Reshaping an antibody Fv against a DUF4347 domain-containing protein

The target is a DUF4347 domain-containing protein from Myxococcales, and the binder is an antibody Fv made of a heavy-chain variable domain (VH) and a light-chain variable domain (VL). Every structure and every binding effect described here was predicted by computer, and none was measured. Residues are numbered sequentially along each chain as shown.

Target sequence: MSHVLVHLVGDGATREARRLVEHLQASRPAASIIQDELPPHAEVDTALTSASPESSAVCVSHGGPRGLGPDRERVWASAEELGLVFRGRRVYAYACDTAGGLDSLGARAVEAGIAVFVGHEGPITAPLPDEAMEMVESVASAAILGFIDGTDDERALRTLVLEAGDAYLPDDIPIDRAAITAGRPNFWTQSELFDKLAFSLRVHRGQ

Starting Fv: VH: EVQLQQSGPELVKPGASVKISCKASGYTFTSYQINWVKQSHGKSLEWIGNIYPGSGGTSYNQKFKGKATLTVDKSSTTAYMELRSLTSEDSAVYYCTRLLKRLGIFTYWGQGTTLTVSS VL: DIVMTQSHKFMSTSVGDRVSITCKASQDIGKYLAWYQQKPGQSPKLLIYSASWRYTGVPDRFTGSGSGTDFTFTISSVQAEDLAVYYCQQTYSSHTTFGGGTKLEIK

Backbone model:
């Protein structure tokens, strides 16, 4: 299936996400990649139109109730602007705080014209060593690749993330749920982030 | 598509041994544990043990230590369970299943193998 | 061993009714509980995990709730195809254990 990849790059966090973008590109080459701080909406619209009428979009950026952006301060596109740029399309936003609840960015974006919005409730990143972040990015890519391949079902996307995370857990390390239930997850920060990726995932559908 | 295909029904005499197979397909065999579950008389489900196909490492429910032996053949992506010194108490349906380790849940199940131990 | 108790072995209901099946753990297991459905002649099928999360392909009429020691599985409007035995499983310990099962009969 055809898709366009939009990577908003404006700070350290969004620059580090280049590894995820490279992984996605190696697995499912996008018809177009836009990597820019504040790309004109017309450039994204042109990329989508040139790719196909059915092309989906993957956005890698910061997120929040105000919109998607290249850093924590600036907004590239509000919910209304996302509805214009991506009208009638399927969109995955790999960004914090995009999809939690009825007043979320995702909920408002589908009201504004997006057919399907996939995003996450709350934070989905944490500072980790490079090797651990590579595994987290591979796990995060499972839902994004499933979405690119046409999967829109929230439970199916969540299952892809859960299975990917389980595949990266070492066979020999026992998982002690008593210790996890006791609330001390420090040595499980990578595993906690796998859980956050899976359980924060939300799908909003337009009418 | 993930699939676990078990060997067919077994009718055996007390004191014998049996080896049940579980052929896995549709996923990377070495990335997920295979677990075995006993179901007597269409009743409660009872965990027997697991095997890590990558390392061959096993863990057993204490009740089944000495009774069950779990192995894998990576080249054929097949897990095996051998039950020894069979008695009528071993008559059951046996399932292989794939564990999602982080959550402890069994997401894919074989079709089951009926074992009947009869004199 | 963590003992999982389903107090009712059998429950009889009619299509369209709401039915609830209970499961009690012998110790606090947090939310580490799953529910399975086993239809006659079939393998068990995962319905609910982590006490309340529906697995892929599971109809919305199936819900789970509870934490700690007391757990409930609910079918909001029973359908004829819901004739099955329902099992709870604690996923808290690597030595996982199951409830005795509750057979739901549909009139």
């Amino acid at each position: 299936m055809s898709h366009v990849l939009v990577h908003l790059v404006g700070d350290g966090a969004t620059r580090e996400a280049r590894r995820l973008v490279e992984h996605l590109q190696a697995s499912r080459p996008a018809a177009s990649i836009i990597q820019d701080e504040l790309p004109p909406h017309a450039e994204v619209d042109t990329a989508l139109t040139s790719a196909s009428p059915e092309s989906s979009a993957v956005c890698v950026s910061h997120g929040g109730p105000r919109g998607l952006g290249p850093d924590r301060e600036r907004v590239w596109a509000s919910a209304e602007e996302l509805g214009l740029v991506f009208r009638g399309r399927r969109v995955y936003a790999y960004a914090c705080d995009t999809a939690g609840g009825l007043d979320s960015l995702g909920a408002r974006a589908v009201e504004a014209g997006i057919a399907v919005f996939v995003g996450h409730e709350g934070p989905i990143t944490a500072p980790l060593p490079d090797e651990a972040m590579e595994m987290v990015e591979s796990v995060a890519s499972a839902a994004i690749l499933g979405f690119i391949d046409g999967t829109d079902d929230e439970r199916a996307l969540r299952t892809l993330v859960l299975e990917a995370g389980d595949a990266y857990l070492p066979d020999d390390i026992p998982i002690d749920r008593a210790a996890i239930t006791a609330g001390r997850p420090n040595f499980w920060t990578q595993s906690e982030l796998f859980d956050k990726l899976a359980f924060s995932l939300r799908v909003h559908r337009g009418q | 598509e993930v699939q676990l295909q078990q060997s067919g029904p077994e009718l055996v005499k007390p004191g014998a041994s049996v080896k049940i197979s579980c052929k896995a397909s549709g996923y990377t065999f070495t990335s997920y544990q295979i677990n075995w579950v006993k179901q007597s008389h269409g009743k409660s489900l009872e965990w027997i043990g697991n095997i890590y196909p990558g390392s061959g490492g096993t863990s057993y429910n204490q009740k089944f230590k000495g009774k069950a032996t779990l192995t894998v053949d990576k080249s054929s992506t097949t897990a095996y369970m051998e039950l020894r010194s069979l008695t009528s108490e071993d008559s059951a349906v046996y399932y292989c299943t794939r564990l999602l380790k982080r959550l402890g849940i069994f997401t894919y199940w074989g079709q089951g193998t009926t074992l009947t131990v009869s004199s | 061993d963590i003992v999982m108790t389903q107090s009712h072995k059998f429950m009889s209901t009619s299509v369209g009714d709401r039915v609830s099946i209970t499961c009690k753990a012998s110790q606090d297991i947090g939310k580490y509980l799953a529910w399975y459905q086993q239809k006659p002649g079939q393998s068990p099928k995962l319905l609910i995990y982590s006490a309340s999360w529906r697995y892929t392909g599971v109809p919305d009429r199936f819900t789970g709730s509870g934490s700690g020691t007391d757990f409930t599985f609910t079918i909001s409007s029973v359908q004829a195809e819901d004739l099955a035995v329902y099992y709870c499983q604690q996923t808290y310990s690597s030595h996982t254990t199951f409830g005795g099962g509750t057979k739901l009969e549909i009139k």

In the starting model, the Fv sits on a surface built from several target helices and the loop around Leu169 to Ile175. The long CDR-H3 of VH supplies much of the contact. VH Leu100 and Leu103 pack on target Leu162, with Leu100 also touching Glu163 and Asp166 and Leu103 also reaching Phe199. The charged residues of the loop face target acids: VH Arg98 forms a salt bridge with Glu163, and VH Arg102 forms one with Asp195. Between them, VH Lys101 hydrogen-bonds through its side chain to the backbone of Leu169 and Pro170. VL covers the neighboring ground, where the target shows more positive charge. VL Tyr49 packs on Leu162 and Phe199, VL Trp53 on Arg158 and Phe199, and VL Tyr32 and Tyr92 on Arg177. VL Asp60 forms a salt bridge with Arg155, while VL Arg54 lies close to that same arginine.

The first variant carries one mutation in CDR-H3, VH leucine 103 to alanine. It ranks far lower than the parent, which stays as it was. In the parent, Leu103 packs on target Leu162 and Phe199; for the variant, the model finds no binding arrangement it can trust, so no new contacts can be read. Alanine has much less nonpolar surface to offer those two residues, which probably accounts for the loss.

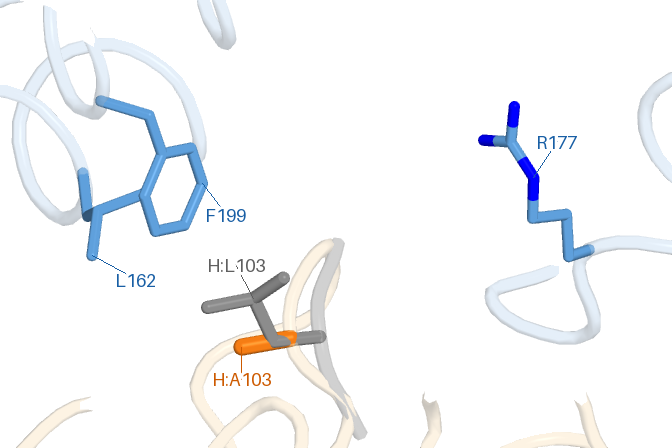
VH leucine 103 to alanine, with target Leu162, Arg177 and Phe199; the old side chain is gray, the new one orange and the target blue. Dashes in these pictures mark polar contacts in a single prediction; the discussion ignores those that don't recur across predictions.

The next variant combines VH serine 31 to aspartate, in CDR-H1, with VL threonine 91 to leucine, in CDR-L3. By the model it is far less likely to bind, and the parent is kept. Ser31 packs on target Ala167, and the backbone of Thr91 hydrogen-bonds to Arg177. Again the prediction settles on no reliable placement. The pair puts a charge beside a nonpolar alanine and a nonpolar side chain near an arginine, and either could plausibly hurt, but the two effects cannot be separated.

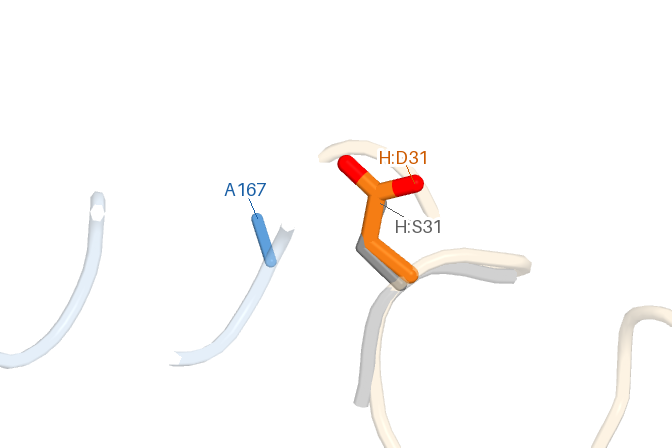
VH serine 31 to aspartate, shown with target Ala167.

Another double variant changes VH leucine 103 to proline and VL tyrosine 92 to leucine. It scores far below the parent, which is retained. Before the change, Leu103 packs on target Leu162 and Phe199, and Tyr92 packs on Arg177 and Ala178. Afterward the model gives no dependable pose. Proline is smaller than leucine and stiffens the backbone, so it may disturb the CDR-H3 loop, though the mutation at Tyr92 could share the blame.

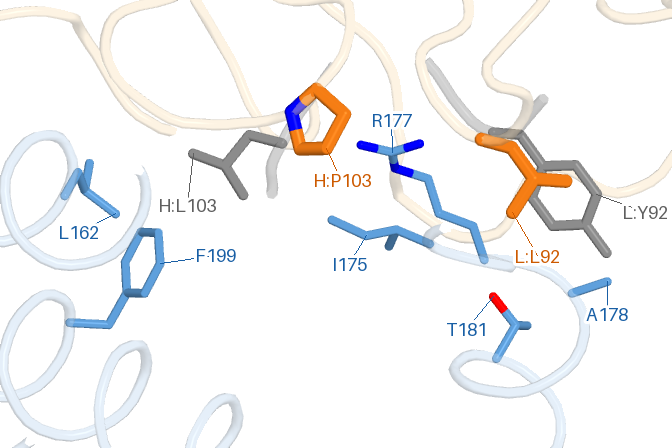
VH leucine 103 to proline and VL tyrosine 92 to leucine, laid onto the earlier design's pose, with target Leu162, Arg177, Ala178 and Phe199 among the residues drawn.

VH then receives two mutations together, serine 55 to aspartate in CDR-H2 and glycine 104 to alanine in CDR-H3. Computed binding goes down, plainly but not drastically, and the parent stands. Ser55 sits at the edge of the interface near target Asp171 and Asp172, and its replacement brings a negative charge close to Asp171. Ala104 gains packing on Ile175, so the alanine does make a contact of its own. Repulsion between the two aspartates is the likelier cost, but the variant does not isolate it.

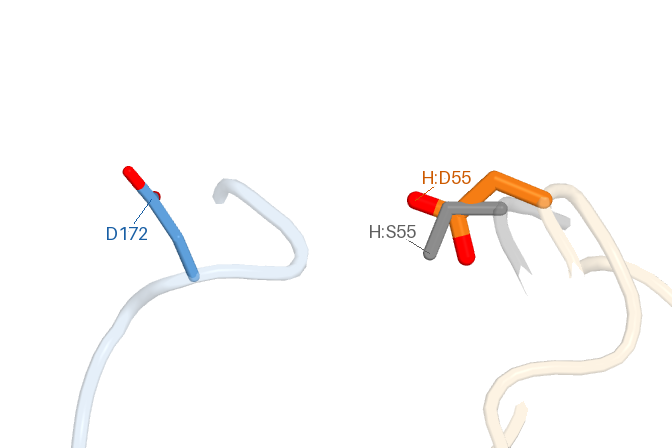
VH serine 55 to aspartate, beside target Asp172.

The following variant pairs VH tyrosine 32 to phenylalanine, in CDR-H1, with VL threonine 91 to serine, in CDR-L3. It comes out ahead in the prediction, and both mutations are carried forward as the new parent. Phe32 keeps its packing on target Glu163 but gives up the hydrogen bond that the tyrosine side chain made to that residue's backbone. Ser91 lies near Ile175, and the backbone hydrogen bond to Arg177 is absent in this model. Elsewhere, the side chain of VH Tyr52 now hydrogen-bonds to the backbone of Asp171, and VH Lys101 forms a salt bridge with Asp171. Those new polar contacts may outweigh the lost ones, but the contacts do not show which mutation deserves the credit.

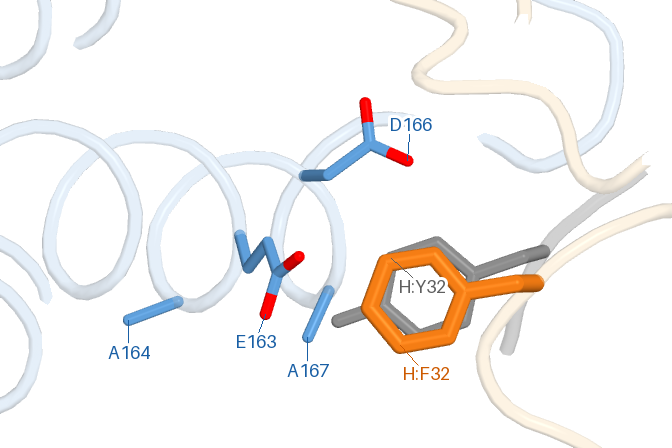
VH tyrosine 32 to phenylalanine, with target Glu163, Ala164, Asp166 and Ala167.

On this new parent, VL tyrosine 49, a framework residue, is changed to valine. The variant ranks far lower and is not kept. Tyr49 packs on target Leu162 and Phe199; Val49 holds no lasting contact with the target. The nearby VL Thr56 also loses its hydrogen bonds to Arg155 and Thr159. A few contacts appear elsewhere, including one between VL Tyr32 and Arg177, without rescuing the prediction. Valine is smaller and has no aromatic ring, so it probably leaves the surface around Leu162 and Phe199 poorly covered.

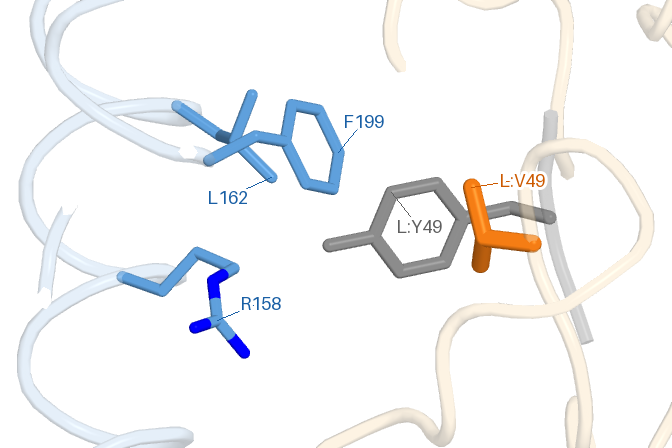
VL tyrosine 49 to valine, with target Arg158, Leu162 and Phe199.

Two VL tyrosines change in the next variant: tyrosine 32 to phenylalanine in CDR-L1 and tyrosine 92 to leucine in CDR-L3. The model places it level with the parent, which therefore remains. Phe32 still packs on target Arg177, just as the tyrosine does. Leu92 shifts its packing from Arg177 to Ala178. Since each position still offers a nonpolar surface to the target, it is reasonable that little changes overall.

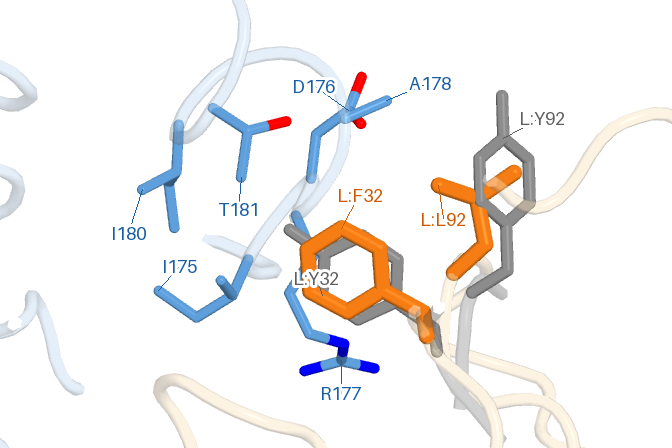
VL tyrosine 32 to phenylalanine and VL tyrosine 92 to leucine, with target Arg177, Ala178, Ile180 and Thr181 among the residues drawn.

A single mutation in CDR-L3, VL serine 94 to asparagine, follows. It scores about the same as the parent and is not adopted. Ser94 makes no steady contact with the target, whereas Asn94 hydrogen-bonds to Arg177. One more polar contact does not guarantee stronger predicted binding; the bond may do little more than replace interactions with water.

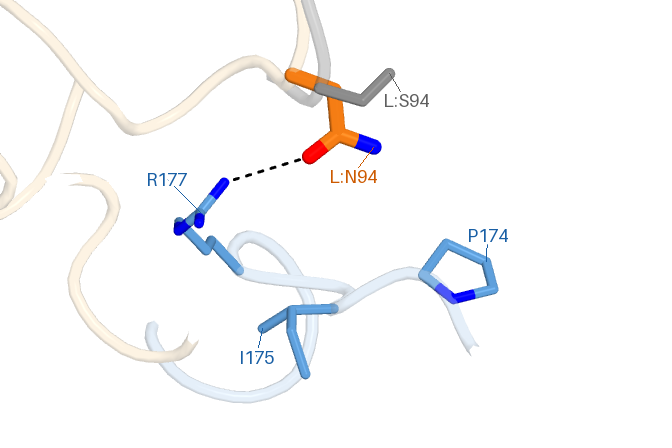
VL serine 94 to asparagine, with target Pro174, Ile175 and Arg177.

VH lysine 101 to tyrosine, in CDR-H3, is now combined with VL serine 94 to arginine. This variant falls far behind in the prediction, and the parent is unchanged. Lys101 is heavily used: its side chain hydrogen-bonds to the backbone of target Leu169 and Pro170 and forms a salt bridge with Asp171. Tyr101 keeps the backbone hydrogen bond to Asp166 and some packing on Leu169, but those side-chain interactions are gone. Arg94 finds no steady partner. Losing the positive charge of the lysine is the most plausible cause, although the two mutations were modelled only together.

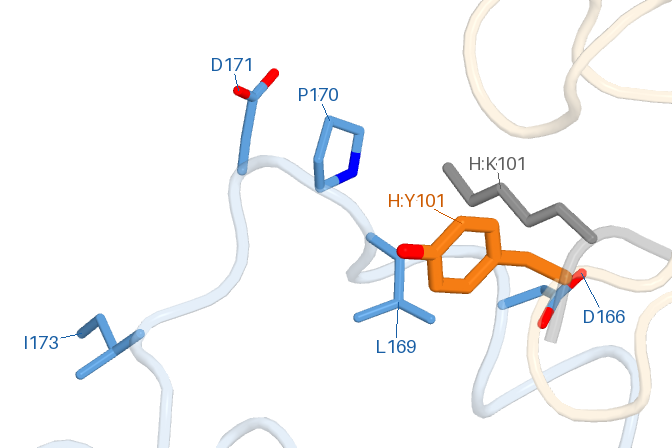
VH lysine 101 to tyrosine, with target Asp166, Leu169, Pro170, Asp171 and Ile173.

The next pair is VH leucine 100 to phenylalanine and VL tyrosine 49 to lysine. By the model the variant is far less likely to bind, so neither mutation is kept. In the parent, Leu100 packs on target Leu162, Glu163 and Asp166, while Tyr49 packs on Leu162 and Phe199. No trustworthy pose emerges for the variant. A charged lysine suits the nonpolar Leu162 and Phe199 poorly, which may explain much of the drop, but the bulkier Phe100 could also contribute.

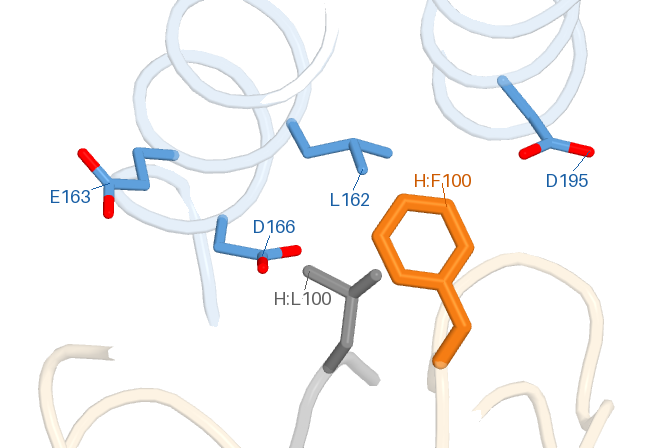
VH leucine 100 to phenylalanine, with target Leu162, Glu163, Asp166 and Asp195.

VH arginine 98 to glutamine, in CDR-H3, is tried alongside VL isoleucine 29 to arginine, in CDR-L1. The result ranks far below the parent, which is retained. Arg98 forms a salt bridge with target Glu163, and Gln98 makes no steady contact. VL residue 29 touches nothing on the target before or after. VH Leu100 also loses its packing on Leu162. Glutamine carries no charge to pair with the glutamate, so the missing salt bridge is the likeliest reason.

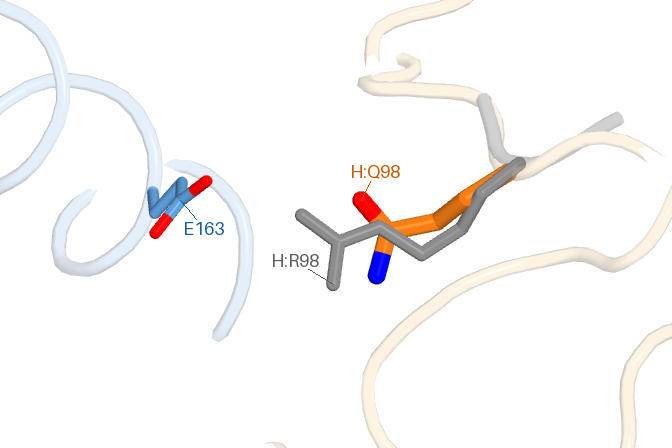
VH arginine 98 to glutamine, with target Glu163.

In CDR-L1, VL glycine 30 is changed to glutamate. The prediction shows no real difference from the parent, and the mutation is left out. Gly30 has no steady target contact; Glu30 hydrogen-bonds to Thr181, and VL Tyr92 gains packing on Ala178. As with asparagine at position 94, the added hydrogen bond seems to bring little net benefit.

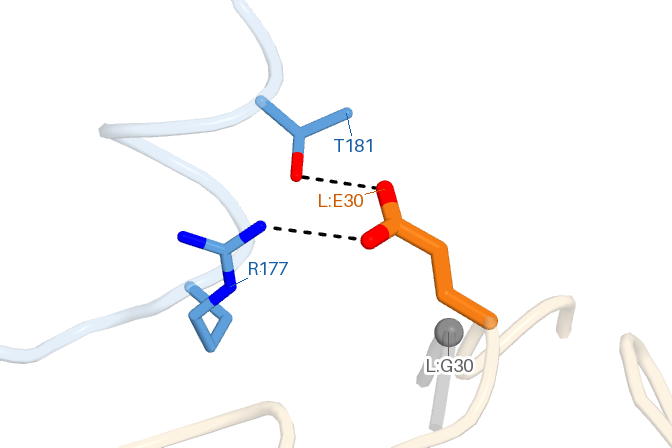
VL glycine 30 to glutamate, with target Arg177 and Thr181.

Another variant joins VH leucine 103 to isoleucine with VL tyrosine 49 to threonine. It ranks far lower, and the parent holds. Both original residues pack on target Leu162, and Tyr49 also covers Phe199. The variant yields no pose worth reading. Threonine is much smaller than tyrosine and lacks its ring, a probable cost at this nonpolar site; whether isoleucine alone would be tolerated at 103 stays open.

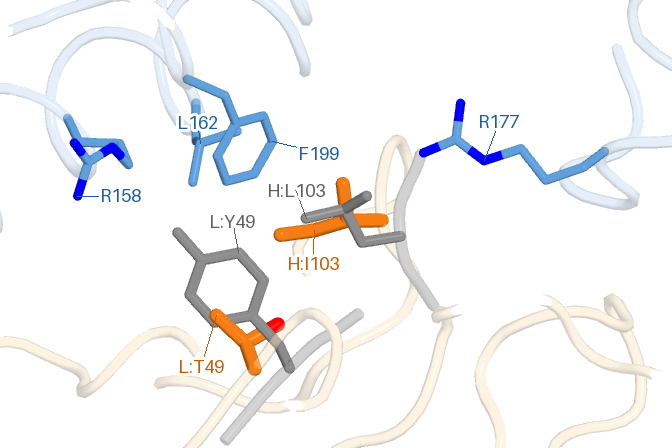
VH leucine 103 to isoleucine and VL tyrosine 49 to threonine, with target Arg158, Leu162, Arg177 and Phe199.

VL tyrosine 32 to tryptophan, in CDR-L1, comes together with VL serine 94 to aspartate, in CDR-L3. Computed binding goes up, and both mutations join the parent. Tyr32 packs on target Arg177; Trp32 does so too, and adds packing on Ile180 and a hydrogen bond to Thr181. Asp94 comes only marginally near Pro174. VH Lys101 trades its salt bridge with Asp171 for side-chain hydrogen bonds to the backbone of Asp171 and Ile173. The larger aromatic surface of tryptophan offers a reasonable explanation, but a contribution from Asp94 cannot be excluded.

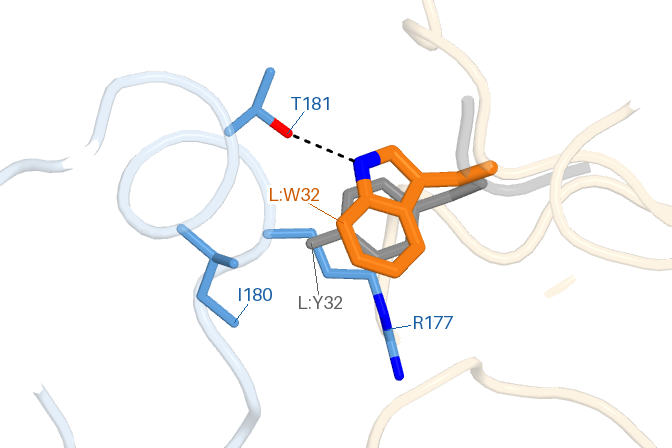
VL tyrosine 32 to tryptophan, with target Arg177, Ile180 and Thr181.

With that parent in place, VH glycine 54 to histidine, in CDR-H2, is combined with VL tyrosine 49 to tryptophan. The variant scores below the parent, by a clear but not large margin, and is set aside. Trp49 keeps the packing on target Leu162 and Phe199 and adds Arg158. His54, like the glycine, stays at the fringe near Asp171. Nothing in these contacts explains the decline.

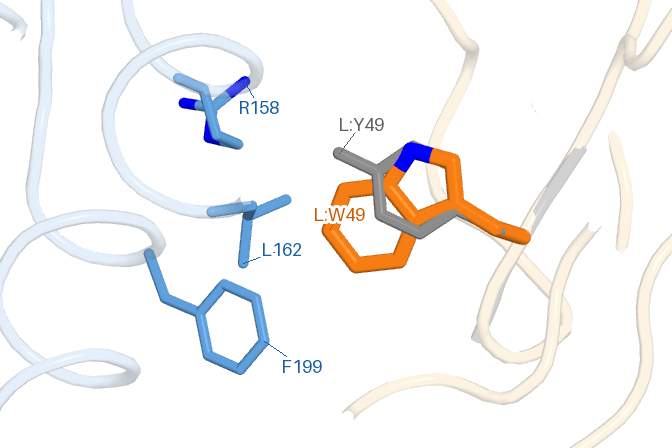
VL tyrosine 49 to tryptophan, with target Arg158, Leu162 and Phe199.

Finally, VL arginine 54 in CDR-L2 is changed to isoleucine. The variant ranks higher than the parent, and the mutation is kept. Arg54 packs on target Arg155 while holding a like charge close to it; Ile54 keeps the packing without the charge. VL Thr56 loses its hydrogen bonds to Arg155 and Thr159, yet the prediction still improves. Relief of repulsion between the two arginines is the simplest explanation, and here the mutation stands alone.

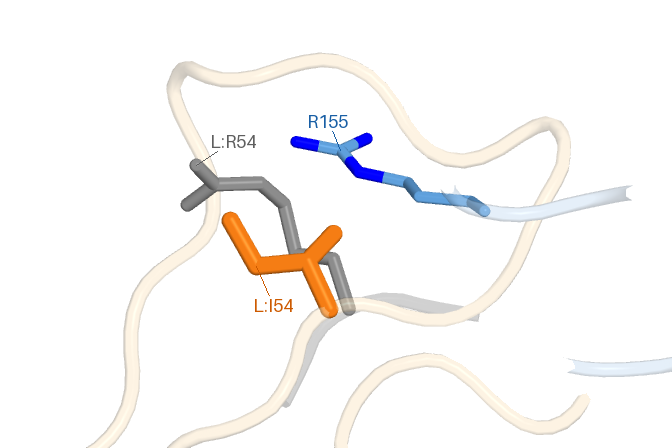
VL arginine 54 to isoleucine, with target Arg155.

This last variant is the best of the run, and the model ranks it far above the starting Fv. It carries VH phenylalanine 32 and VL tryptophan 32, isoleucine 54, serine 91 and aspartate 94. In its predicted complex, the backbone of Ser91 again hydrogen-bonds to target Arg177, and the VH salt bridges with Glu163 and Asp195 remain.

Best Fv: VH: EVQLQQSGPELVKPGASVKISCKASGYTFTSFQINWVKQSHGKSLEWIGNIYPGSGGTSYNQKFKGKATLTVDKSSTTAYMELRSLTSEDSAVYYCTRLLKRLGIFTYWGQGTTLTVSS VL: DIVMTQSHKFMSTSVGDRVSITCKASQDIGKWLAWYQQKPGQSPKLLIYSASWIYTGVPDRFTGSGSGTDFTFTISSVQAEDLAVYYCQQSYSDHTTFGGGTKLEIK

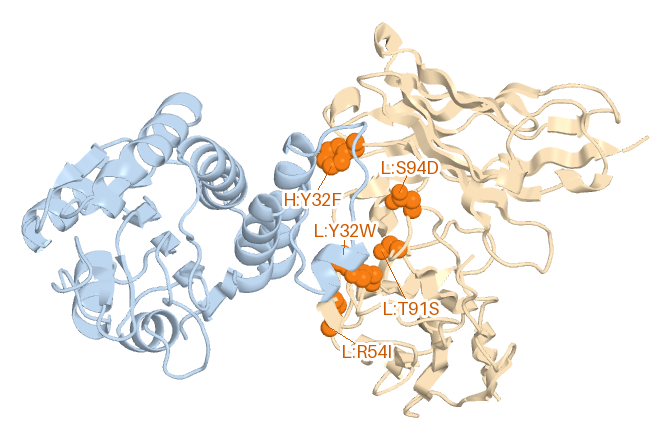
The whole final complex, with the target in pale blue, the binder in pale orange and the side chains that differ from the start as orange spheres.

Taken together, the predictions favor a binder that matches two kinds of surface. At the nonpolar patch of target Leu162 and Phe199, they favor leucine at VH 103 and a tyrosine at VL 49. Alanine at 103 and valine at 49 each fail badly on their own. The other replacements tried at these positions also do worse, but always with a second mutation. Leucine at VH 100 belongs to the same patch and is best left alone, though phenylalanine there was modelled only beside a lysine at VL 49.

Near the target's acidic residues and the loop from Leu169 to Ile175, VH should offer positive charge. Arginine at 98 faces Glu163, arginine at 102 faces Asp195, and lysine at 101 serves the loop. Losing the charge at 98 or 101 goes with a large predicted drop, each time with a second mutation present. A new aspartate near Asp171 looks unwise, with similar doubt.

On the VL side, where Arg155 and Arg177 lie, the advice reverses. An uncharged, nonpolar side chain at 54 is favored over arginine, Asp60 is worth keeping for its salt bridge with Arg155, and a broad aromatic at 32 appears helpful. A small polar residue suits position 91, where serine is accepted and leucine appears in a failed pair. At the rim, at VL 30 and 94, an extra hydrogen bond alone buys little in the prediction, so changes are better spent on packing and on charge that fits.